Scientist: The target is antitermination protein Q from Xenorhabdus: MDKPKLAWVLYCYAHSLDYRYQVEICEYLWGGFLAGQTNRRLSIKVSTRLKGLVWLAVQQRAKGCRSENFLSYTRSELASLTGVSLYNWKNNYAAHWIALVELCENMDREALQDIIRLRIKQKSDHDL

The starting design is a 71-residue minibinder: MTEEEYKEAVEEFKELQEEQKKEKKTFRIQYVMGQLLITIAEAQKSGLNAKELEKIAIELQYAYQEPKAAQ

Predicted structure:
Amino acid sequence: MDKPKLAWVLYCYAHSLDYRYQVEICEYLWGGFLAGQTNRRLSIKVSTRLKGLVWLAVQQRAKGCRSENFLSYTRSELASLTGVSLYNWKNNYAAHWIALVELCENMDREALQDIIRLRIKQKSDHDL
Amino acid sequence: MTEEEYKEAVEEFKELQEEQKKEKKTFRIQYVMGQLLITIAEAQKSGLNAKELEKIAIELQYAYQEPKAAQ
């Protein structure tokens, strides 16, 4: 099982408090976000804000993974938190936020697929 | 990242940690955590000892824990 996907499972589903898994998750997602950029020159201010948004996207997905009654953070909350106007948010951040949310959804799906594959392998190894 | 950049990051996150102690804003702590966790990853990738930042992450994680539902 891939190390970041193991960290995702331990954080989101096993409630691990080990910060090292959180570092693994954020490194994986930030790397995936940068790899998906068509324009790779983000300003330092935008980049710094987006790094904070990575972990919030993880929290939003983790609440859904845990079946908490939580849909999503609002644009007003996120704009206020990052210190930008709603106009600035819409024009310069909203698409990036959506990309981060999608990366979390993809990571969750892939991690669950890896768990399913591991369970199938473990059954095969025990059929001796 | 350079060693000078790492030292500046350490001081910046120490200041943010002190702000957290005064205000105890859980939502803002989560935002700061994202910046900190990625900074730790960058320092480790650069071969720097991230121990000081890791300590701050542990302490912020403790402050970040959601309150338990009423028992």
């Amino acid at each position: 099982m891939d190390k970041p996907k193991l960290a995702w499972v331990l954080y989101c589903y096993a409630h691990s408090l080990d910060y090292r898994y959180q570092v693994e998750i954020c490194e994986y997602l930030w790397g995936g976000f940068l790899a998906g950029q068509t324009n790779r020159r983000l300003s330092i201010k935008v980049s710094t804000r987006l790094k904070g948004l990575v972990w919030l996207a993880v929290q939003q997905r983790a609440k859904g993974c845990r079946s908490e009654n939580f849909l999503s953070y609002t644009r007003s909350e996120l704009a206020s938190l990052t210190g930008v106007s709603l106009y600035n948010w819409k024009n310069n951040y909203a698409a990036h936020w959506i990309a981060l949310v999608e990366l979390c959804e993809n990571m969750d799906r892939e991690a669950l697929q890896d768990i399913i594959r591991l369970r199938i392998k473990q059954k095969s190894d025990h059929d001796l | 990242m350079t060693e000078e950049e790492y030292k500046e990051a350490v001081e910046e996150f120490k200041e943010l940690q002190e702000e957290q102690k005064k205000e105890k804003k859980t939502f803002r702590i989560q935002y700061v955590m994202g910046q900190l966790l990625i900074t730790i990853a960058e320092a480790q990738k650069s071969g720097l000892n991230a121990k000081e930042l890791e300590k701050i992450a542990i302490e912020l994680q403790y402050a970040y824990q959601e309150p338990k539902a009423a028992q």

What does the site look like?

Colleague: It is mostly helical. The binder's second helix lies across target residues including V23, C26, W30, K51, W55 and L81, while its third helix reaches the target's L17, Y19 and Q22. All the structures and binding effects here come from computation rather than measurement. Each mutant is compared with the reference, the best design so far, beginning with the starting sequence.

Scientist: What does I38→K do in the second helix?

Colleague: Predicted binding is reduced. Binder I38 rests against the target's C26, W30, K51 and V54. Lysine keeps W30 and K51 and forms a salt bridge with target E27, but gives up C26 and V54. The new charge pair apparently cannot make up for the lost nonpolar packing, and isoleucine stays.

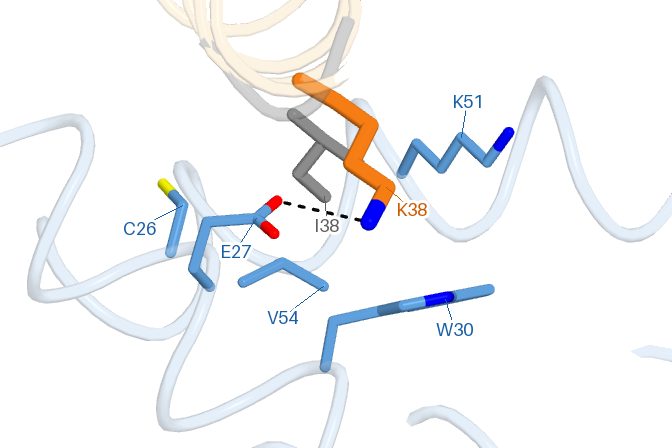
I38→K, with the old side chain in gray, the new one in orange, and target residues C26, E27, W30, K51 and V54 in blue. In every panel, a dashed line is a polar contact in that particular model; some don't hold up in repeat predictions, and the text doesn't count them.

Scientist: And Y31→Q with I40→Y, on the same helix?

Colleague: That mutant is inferior by the score. Binder Y31 spreads over the target's R49, G52, L56, L81 and T82, whereas glutamine only touches G52 and hydrogen-bonds to the R49 backbone. Binder F27 also loses most of its contacts. The tyrosine at 40 keeps target V23 and adds Y19. Thinner packing around 27 and 31 may be the cost, though the two mutations cannot be separated.

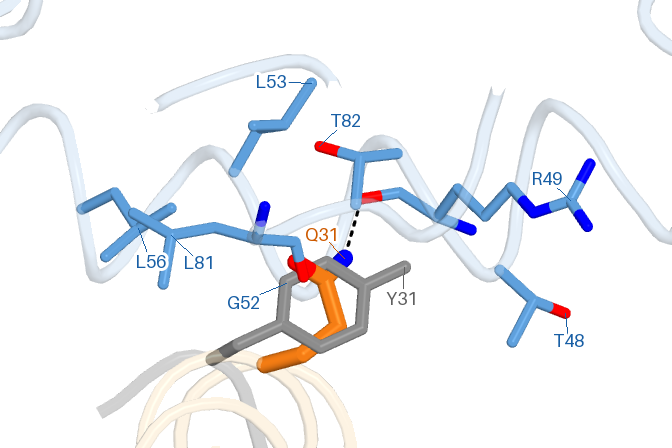
Y31→Q, shown with target residues including R49, G52, L56, L81 and T82.

Scientist: What about I38→P together with K45→L?

Colleague: The pair is expected to reduce affinity greatly, and the binder can no longer be placed reliably on the target. Binder K45 only grazes target E27, while I38 has a close-fitting site. Proline lacks the backbone hydrogen that a helix needs, so it is the likelier cause, probably by distorting the second helix.

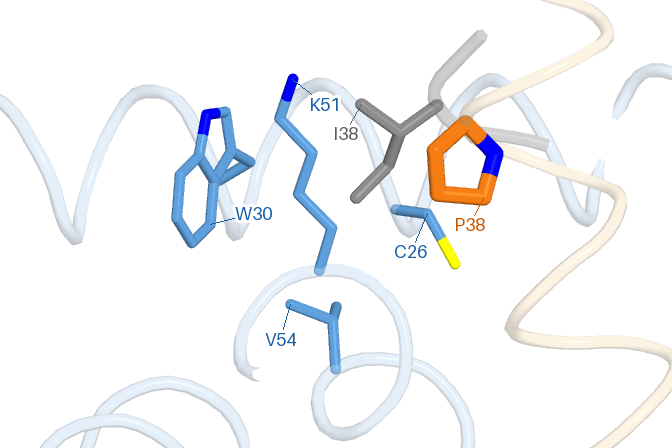
I38→P, shown with target residues C26, W30, K51 and V54.

Scientist: How does L37→I fare, one residue earlier?

Colleague: It is predicted to diminish binding sharply. Isoleucine meets the same target residues as leucine, Q22, V23, C26 and W55, so its own contacts do not explain the drop. Elsewhere, binder F27, M33 and I40 lose touch with target L56, W55 and V23, respectively. Isoleucine branches right next to the backbone, which may alter how the whole helix sits.

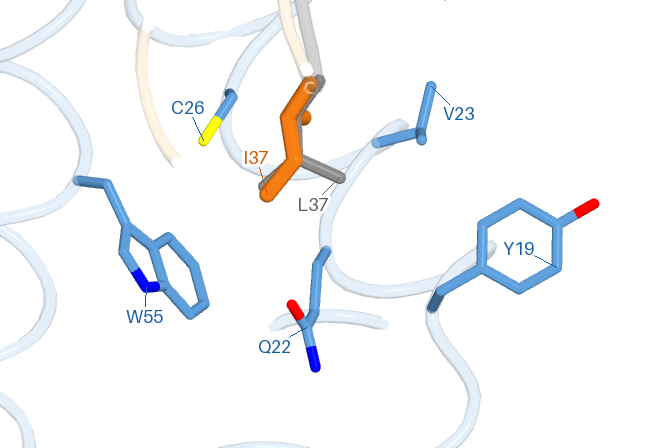
L37→I among target residues Y19, Q22, V23, C26 and W55.

Scientist: What happens with Y64→W in the third helix?

Colleague: Predicted binding is essentially unchanged. The tyrosine just brushes target W55, and the tryptophan makes similarly faint contact with target Y11 and Q59. Neither ring seems engaged enough to matter, and the reference keeps Y64.

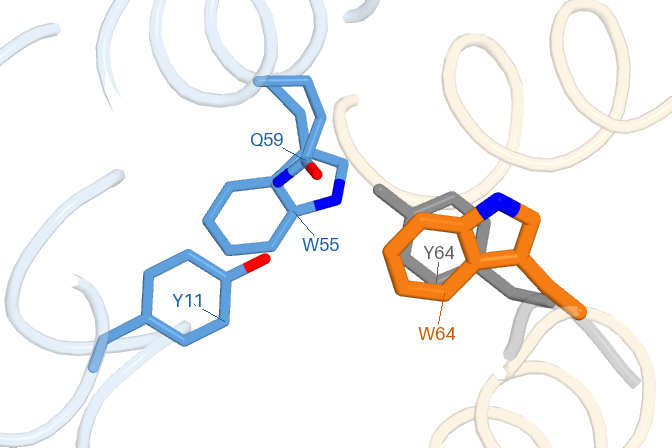
Y64→W, shown with target residues Y11, W55 and Q59.

Scientist: And E54→M with Q61→Y, also in that helix?

Colleague: Together they are expected to reduce affinity. Binder E54 lies against target Y19 and hydrogen-bonds to it; methionine preserves only the packing. Binder Q61 hydrogen-bonds to target Q22 and the backbone of target L17, but tyrosine finds no lasting partner. Losing these polar links plausibly loosens the third helix, although each mutation's share is unknown.

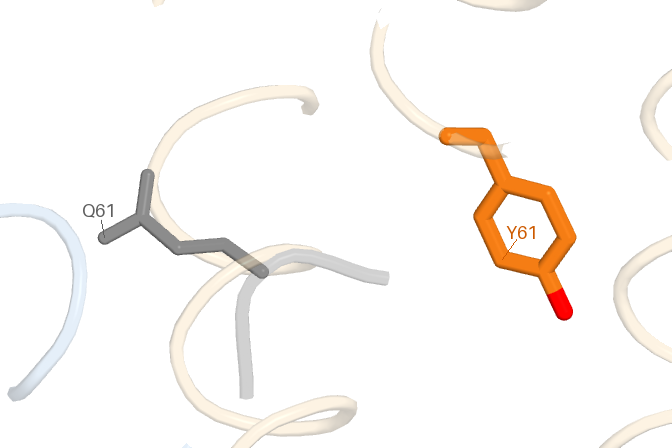
Q61→Y, with the old binder laid onto the new pose and no target residue close enough to draw.

Scientist: What does L37→E give?

Colleague: A mutant that is far inferior by the score, with no dependable bound arrangement. The leucine is enclosed by the target's Q22, V23, C26 and W55. A carboxylate there would presumably have to shed its water without finding a positive partner.

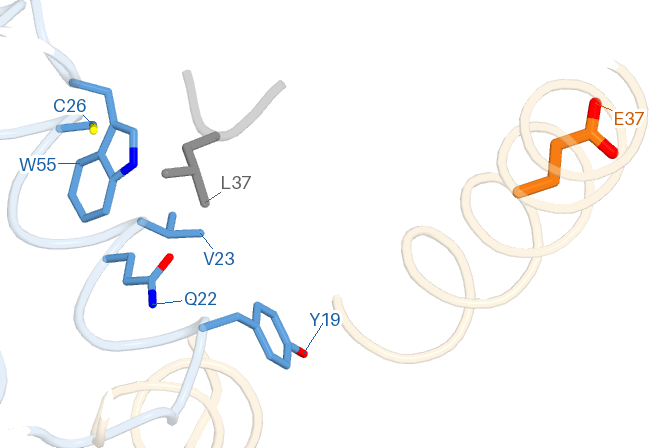
L37→E laid onto the earlier design's pose, with target residues Y19, Q22, V23, C26 and W55.

Scientist: And L37→A?

Colleague: Predicted binding is about the same. Alanine still touches target V23 and C26 but falls short of Q22 and W55. Binder M33 also loses target W55, and binder Q61 its hydrogen bond to Q22. In exchange, binder A57 and Q61 settle against target Y19, and binder Y31 reaches target L53. These adjustments may offset the smaller side chain. The reference keeps leucine.

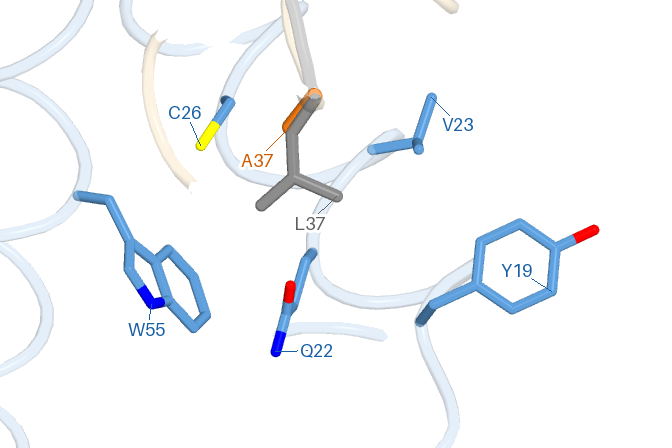
L37→A among target residues Y19, Q22, V23, C26 and W55.

Scientist: How about L37→W with E66→T?

Colleague: The mutant is level with the reference by the score, so neither mutation is kept. Tryptophan retains all of leucine's partners and adds target Y19. In the third helix, threonine gives up a salt bridge to target K63 but also removes a negative charge near target E68. Effects could cancel, but alongside the alanine result this suggests that position 37 tolerates a wide range of sizes.

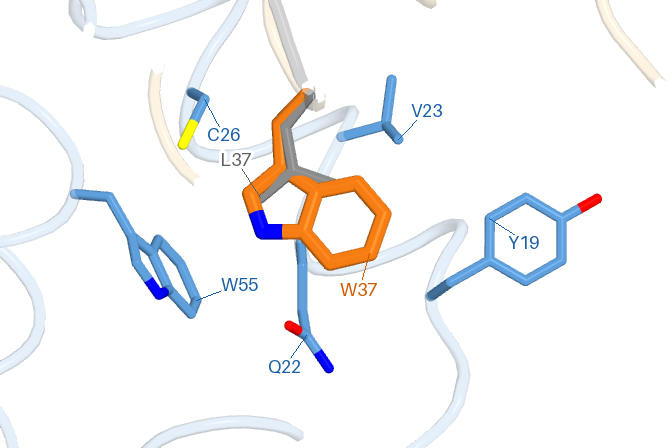
L37→W among target residues Y19, Q22, V23, C26 and W55.

Scientist: What comes of F27→W with L37→K?

Colleague: Predicted binding is greatly reduced, and no trustworthy complex emerges. In the reference, binder F27 lies against the target's L56, Y73, E77 and L81, and a larger ring might disturb that patch. A buried charge at 37 would also fit the glutamate result, but this pair does not isolate it.

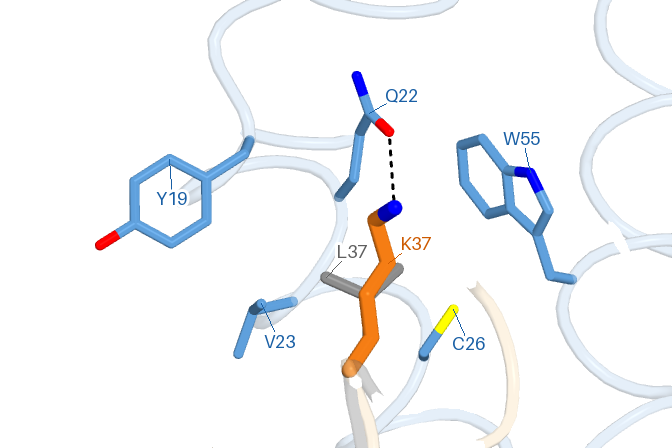
L37→K, shown with target residues Y19, Q22, V23, C26 and W55.

Scientist: And Y31→F with I38→E?

Colleague: This one is far inferior by the score. Phenylalanine covers much the same surface as tyrosine, trading target R49 for L53. Glutamate at 38 keeps only target K51, losing C26, W30 and V54. That points toward the glutamate, an inference in line with lysine at the same position.

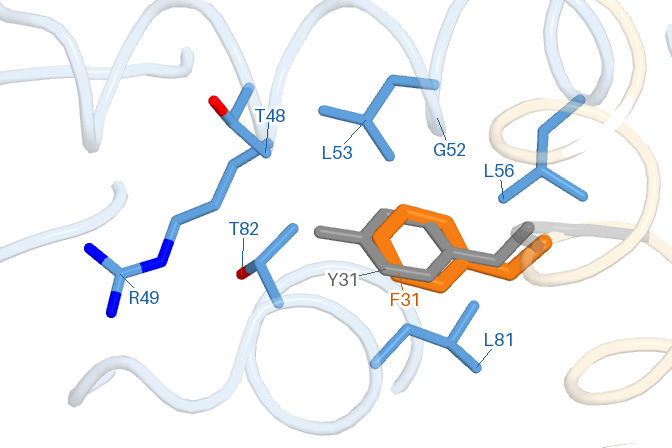
Y31→F, shown with target residues including R49, G52, L53, L56 and L81.

Scientist: What does Q17→L do in the binder's first helix?

Colleague: It is predicted to boost binding greatly, and this mutant becomes the reference. Neither glutamine nor leucine has a steady contact with the target. The only contact change is that binder E66 no longer sits near target E68, which also happens in mutants that gain nothing, so the contacts do not explain it. Leucine favors helices and might stabilize the binder's own fold, but that is conjecture.

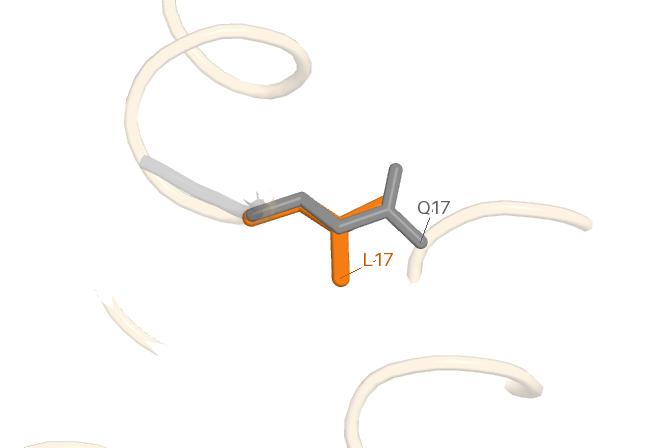
Q17→L in the binder, with no target residue close enough to draw.

Scientist: On that background, what about F27→D with P67→A?

Colleague: The pair is expected to enhance affinity, and both mutations join Q17→L in the reference. Aspartate stays against target Y73 and L81 and adds a hydrogen bond to Y73, while letting go of L56 and E77. Binder Y31 loses target L81, and binder Q61 loses target L17. Position 67 has no lasting target contact either way. The gain could come from the new hydrogen bond, from relieving the third helix of a proline, or from both.

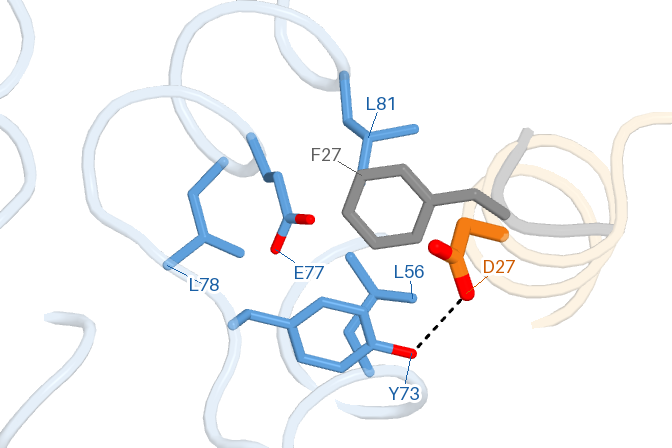
F27→D, shown with target residues L56, Y73, E77, L78 and L81.

Scientist: How do Q30→D and Y31→T fare together?

Colleague: Predicted binding is roughly unchanged, and the reference stands. Binder Q30 hydrogen-bonds to target W55 and Q59; aspartate touches both but bonds only to W55. Threonine at 31 keeps target L56 and loses R49, G52 and T82. Binder R28 gains hydrogen bonds to target S80, which may compensate. In this combination, at least, the ring at 31 appears dispensable.

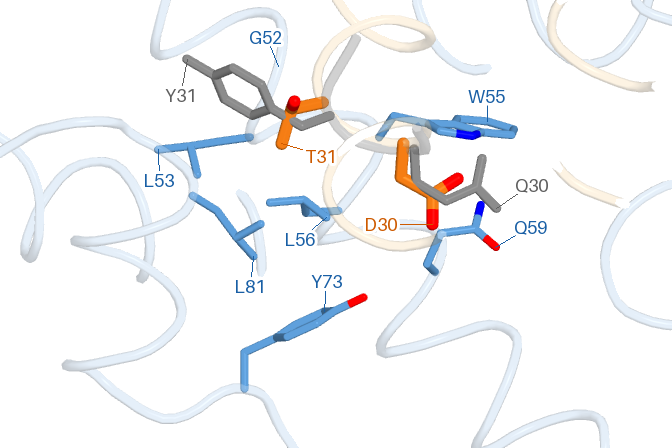
Q30→D and Y31→T, shown with target residues including G52, W55, L56 and Q59.

Scientist: And E42→Y, farther along the second helix?

Colleague: It is comparable by the score and is not carried forward. The glutamate's salt bridge to target K51 disappears, and tyrosine finds no stable contact. The bridge probably contributes little, as is common when water competes for both charges.

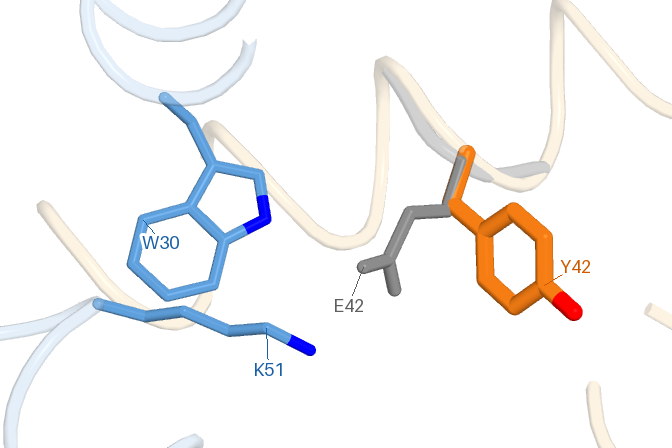
E42→Y, shown with target residues W30 and K51.

Scientist: What about Q44→K with K45→G?

Colleague: Expected affinity stays about where it is, so the reference holds. Binder Q44 and K45 only skim target V23 and E27, respectively, and their replacements make no persistent contact. This stretch of the second helix seems to lie at the margin of the site.

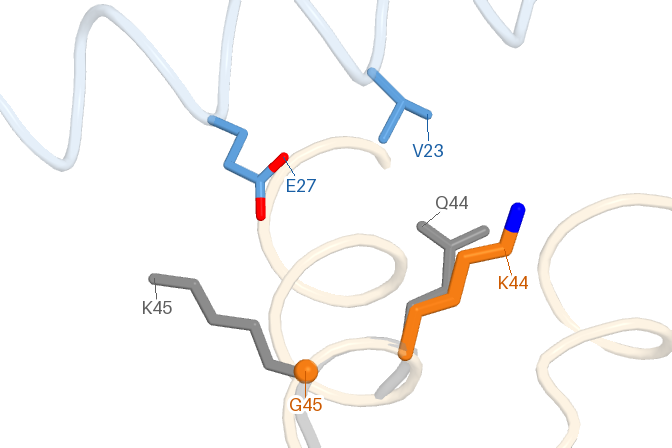
Q44→K and K45→G, shown with target residues V23 and E27.

Scientist: What does R28→H do?

Colleague: It leaves predicted binding essentially unchanged, and arginine stays. Binder R28 leans on target L81 and hydrogen-bonds to its backbone. Histidine keeps the packing without the bond, suggesting that the bond adds little.

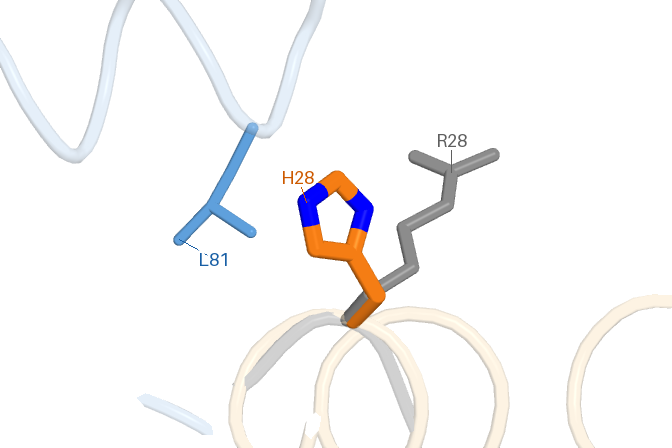
R28→H beside target residue L81.

Scientist: And G34→A with A41→G?

Colleague: They are predicted to diminish binding severely. Binder G34 faces the target's K51, G52 and W55 with minimal contact, and alanine puts a methyl group against G52 and W55. Nearby, binder D27 loses its packing with target Y73 and approaches the like-charged E77, while binder Y31 trades target R49 and L56 for L81. The methyl may be wedging the helix out of position. But glycine at 41 also weakens contact with target E27 and tends to destabilize helices, so either mutation could be responsible.

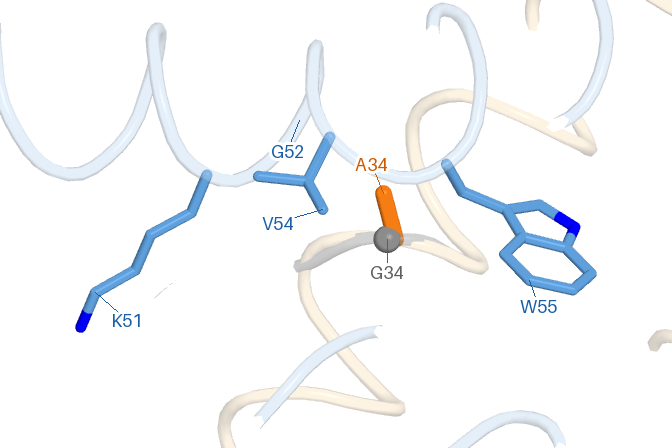
G34→A, shown with target residues K51, G52, V54 and W55.

Scientist: Which design ranks highest overall?

Colleague: The one carrying Q17→L, F27→D and P67→A. It is far superior to the start by the score, and its interface is modelled with confidence. Its sequence is: MTEEEYKEAVEEFKELLEEQKKEKKTDRIQYVMGQLLITIAEAQKSGLNAKELEKIAIELQYAYQEAKAAQ

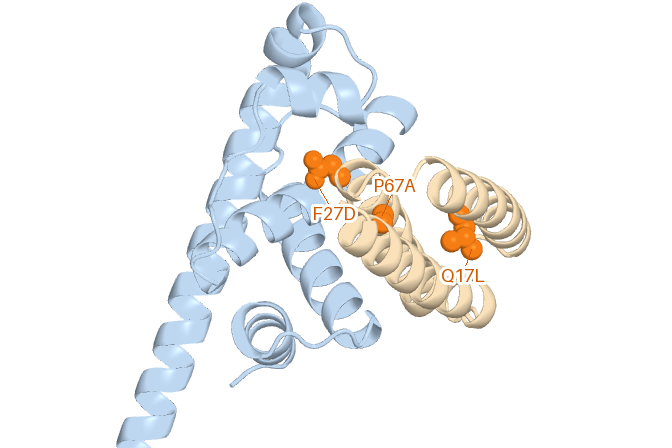
The whole final complex, with the target in pale blue, the binder in pale orange and the side chains that differ from the start as orange spheres.

Scientist: So what does this target want from a binder?

Colleague: The predictions favor a second helix that presents a nonpolar face to the target's V23, C26, W30, V54 and W55. At binder position 38 they favor isoleucine over a charged residue, even one that gains a salt bridge. At 37, leucine and alanine both serve, as does tryptophan in a double mutant, while isoleucine and charged residues are best avoided. They also favor keeping G34 and A41 together and leaving proline out of this helix.

Around that center, the favored design makes hydrogen bonds from binder D27 to target Y73, Q30 to target W55 and Q59, E54 to target Y19, and Q61 to target Q22. Replacing E54 and Q61 together reduces predicted binding. Binder Y31 supplies broad packing, though its importance seems to depend on context, and positions 28, 42, 44, 45 and 64 tolerate the replacements tried. Away from the interface, the predictions strongly favor leucine at binder position 17, and they favor alanine at 67 when paired with aspartate at 27.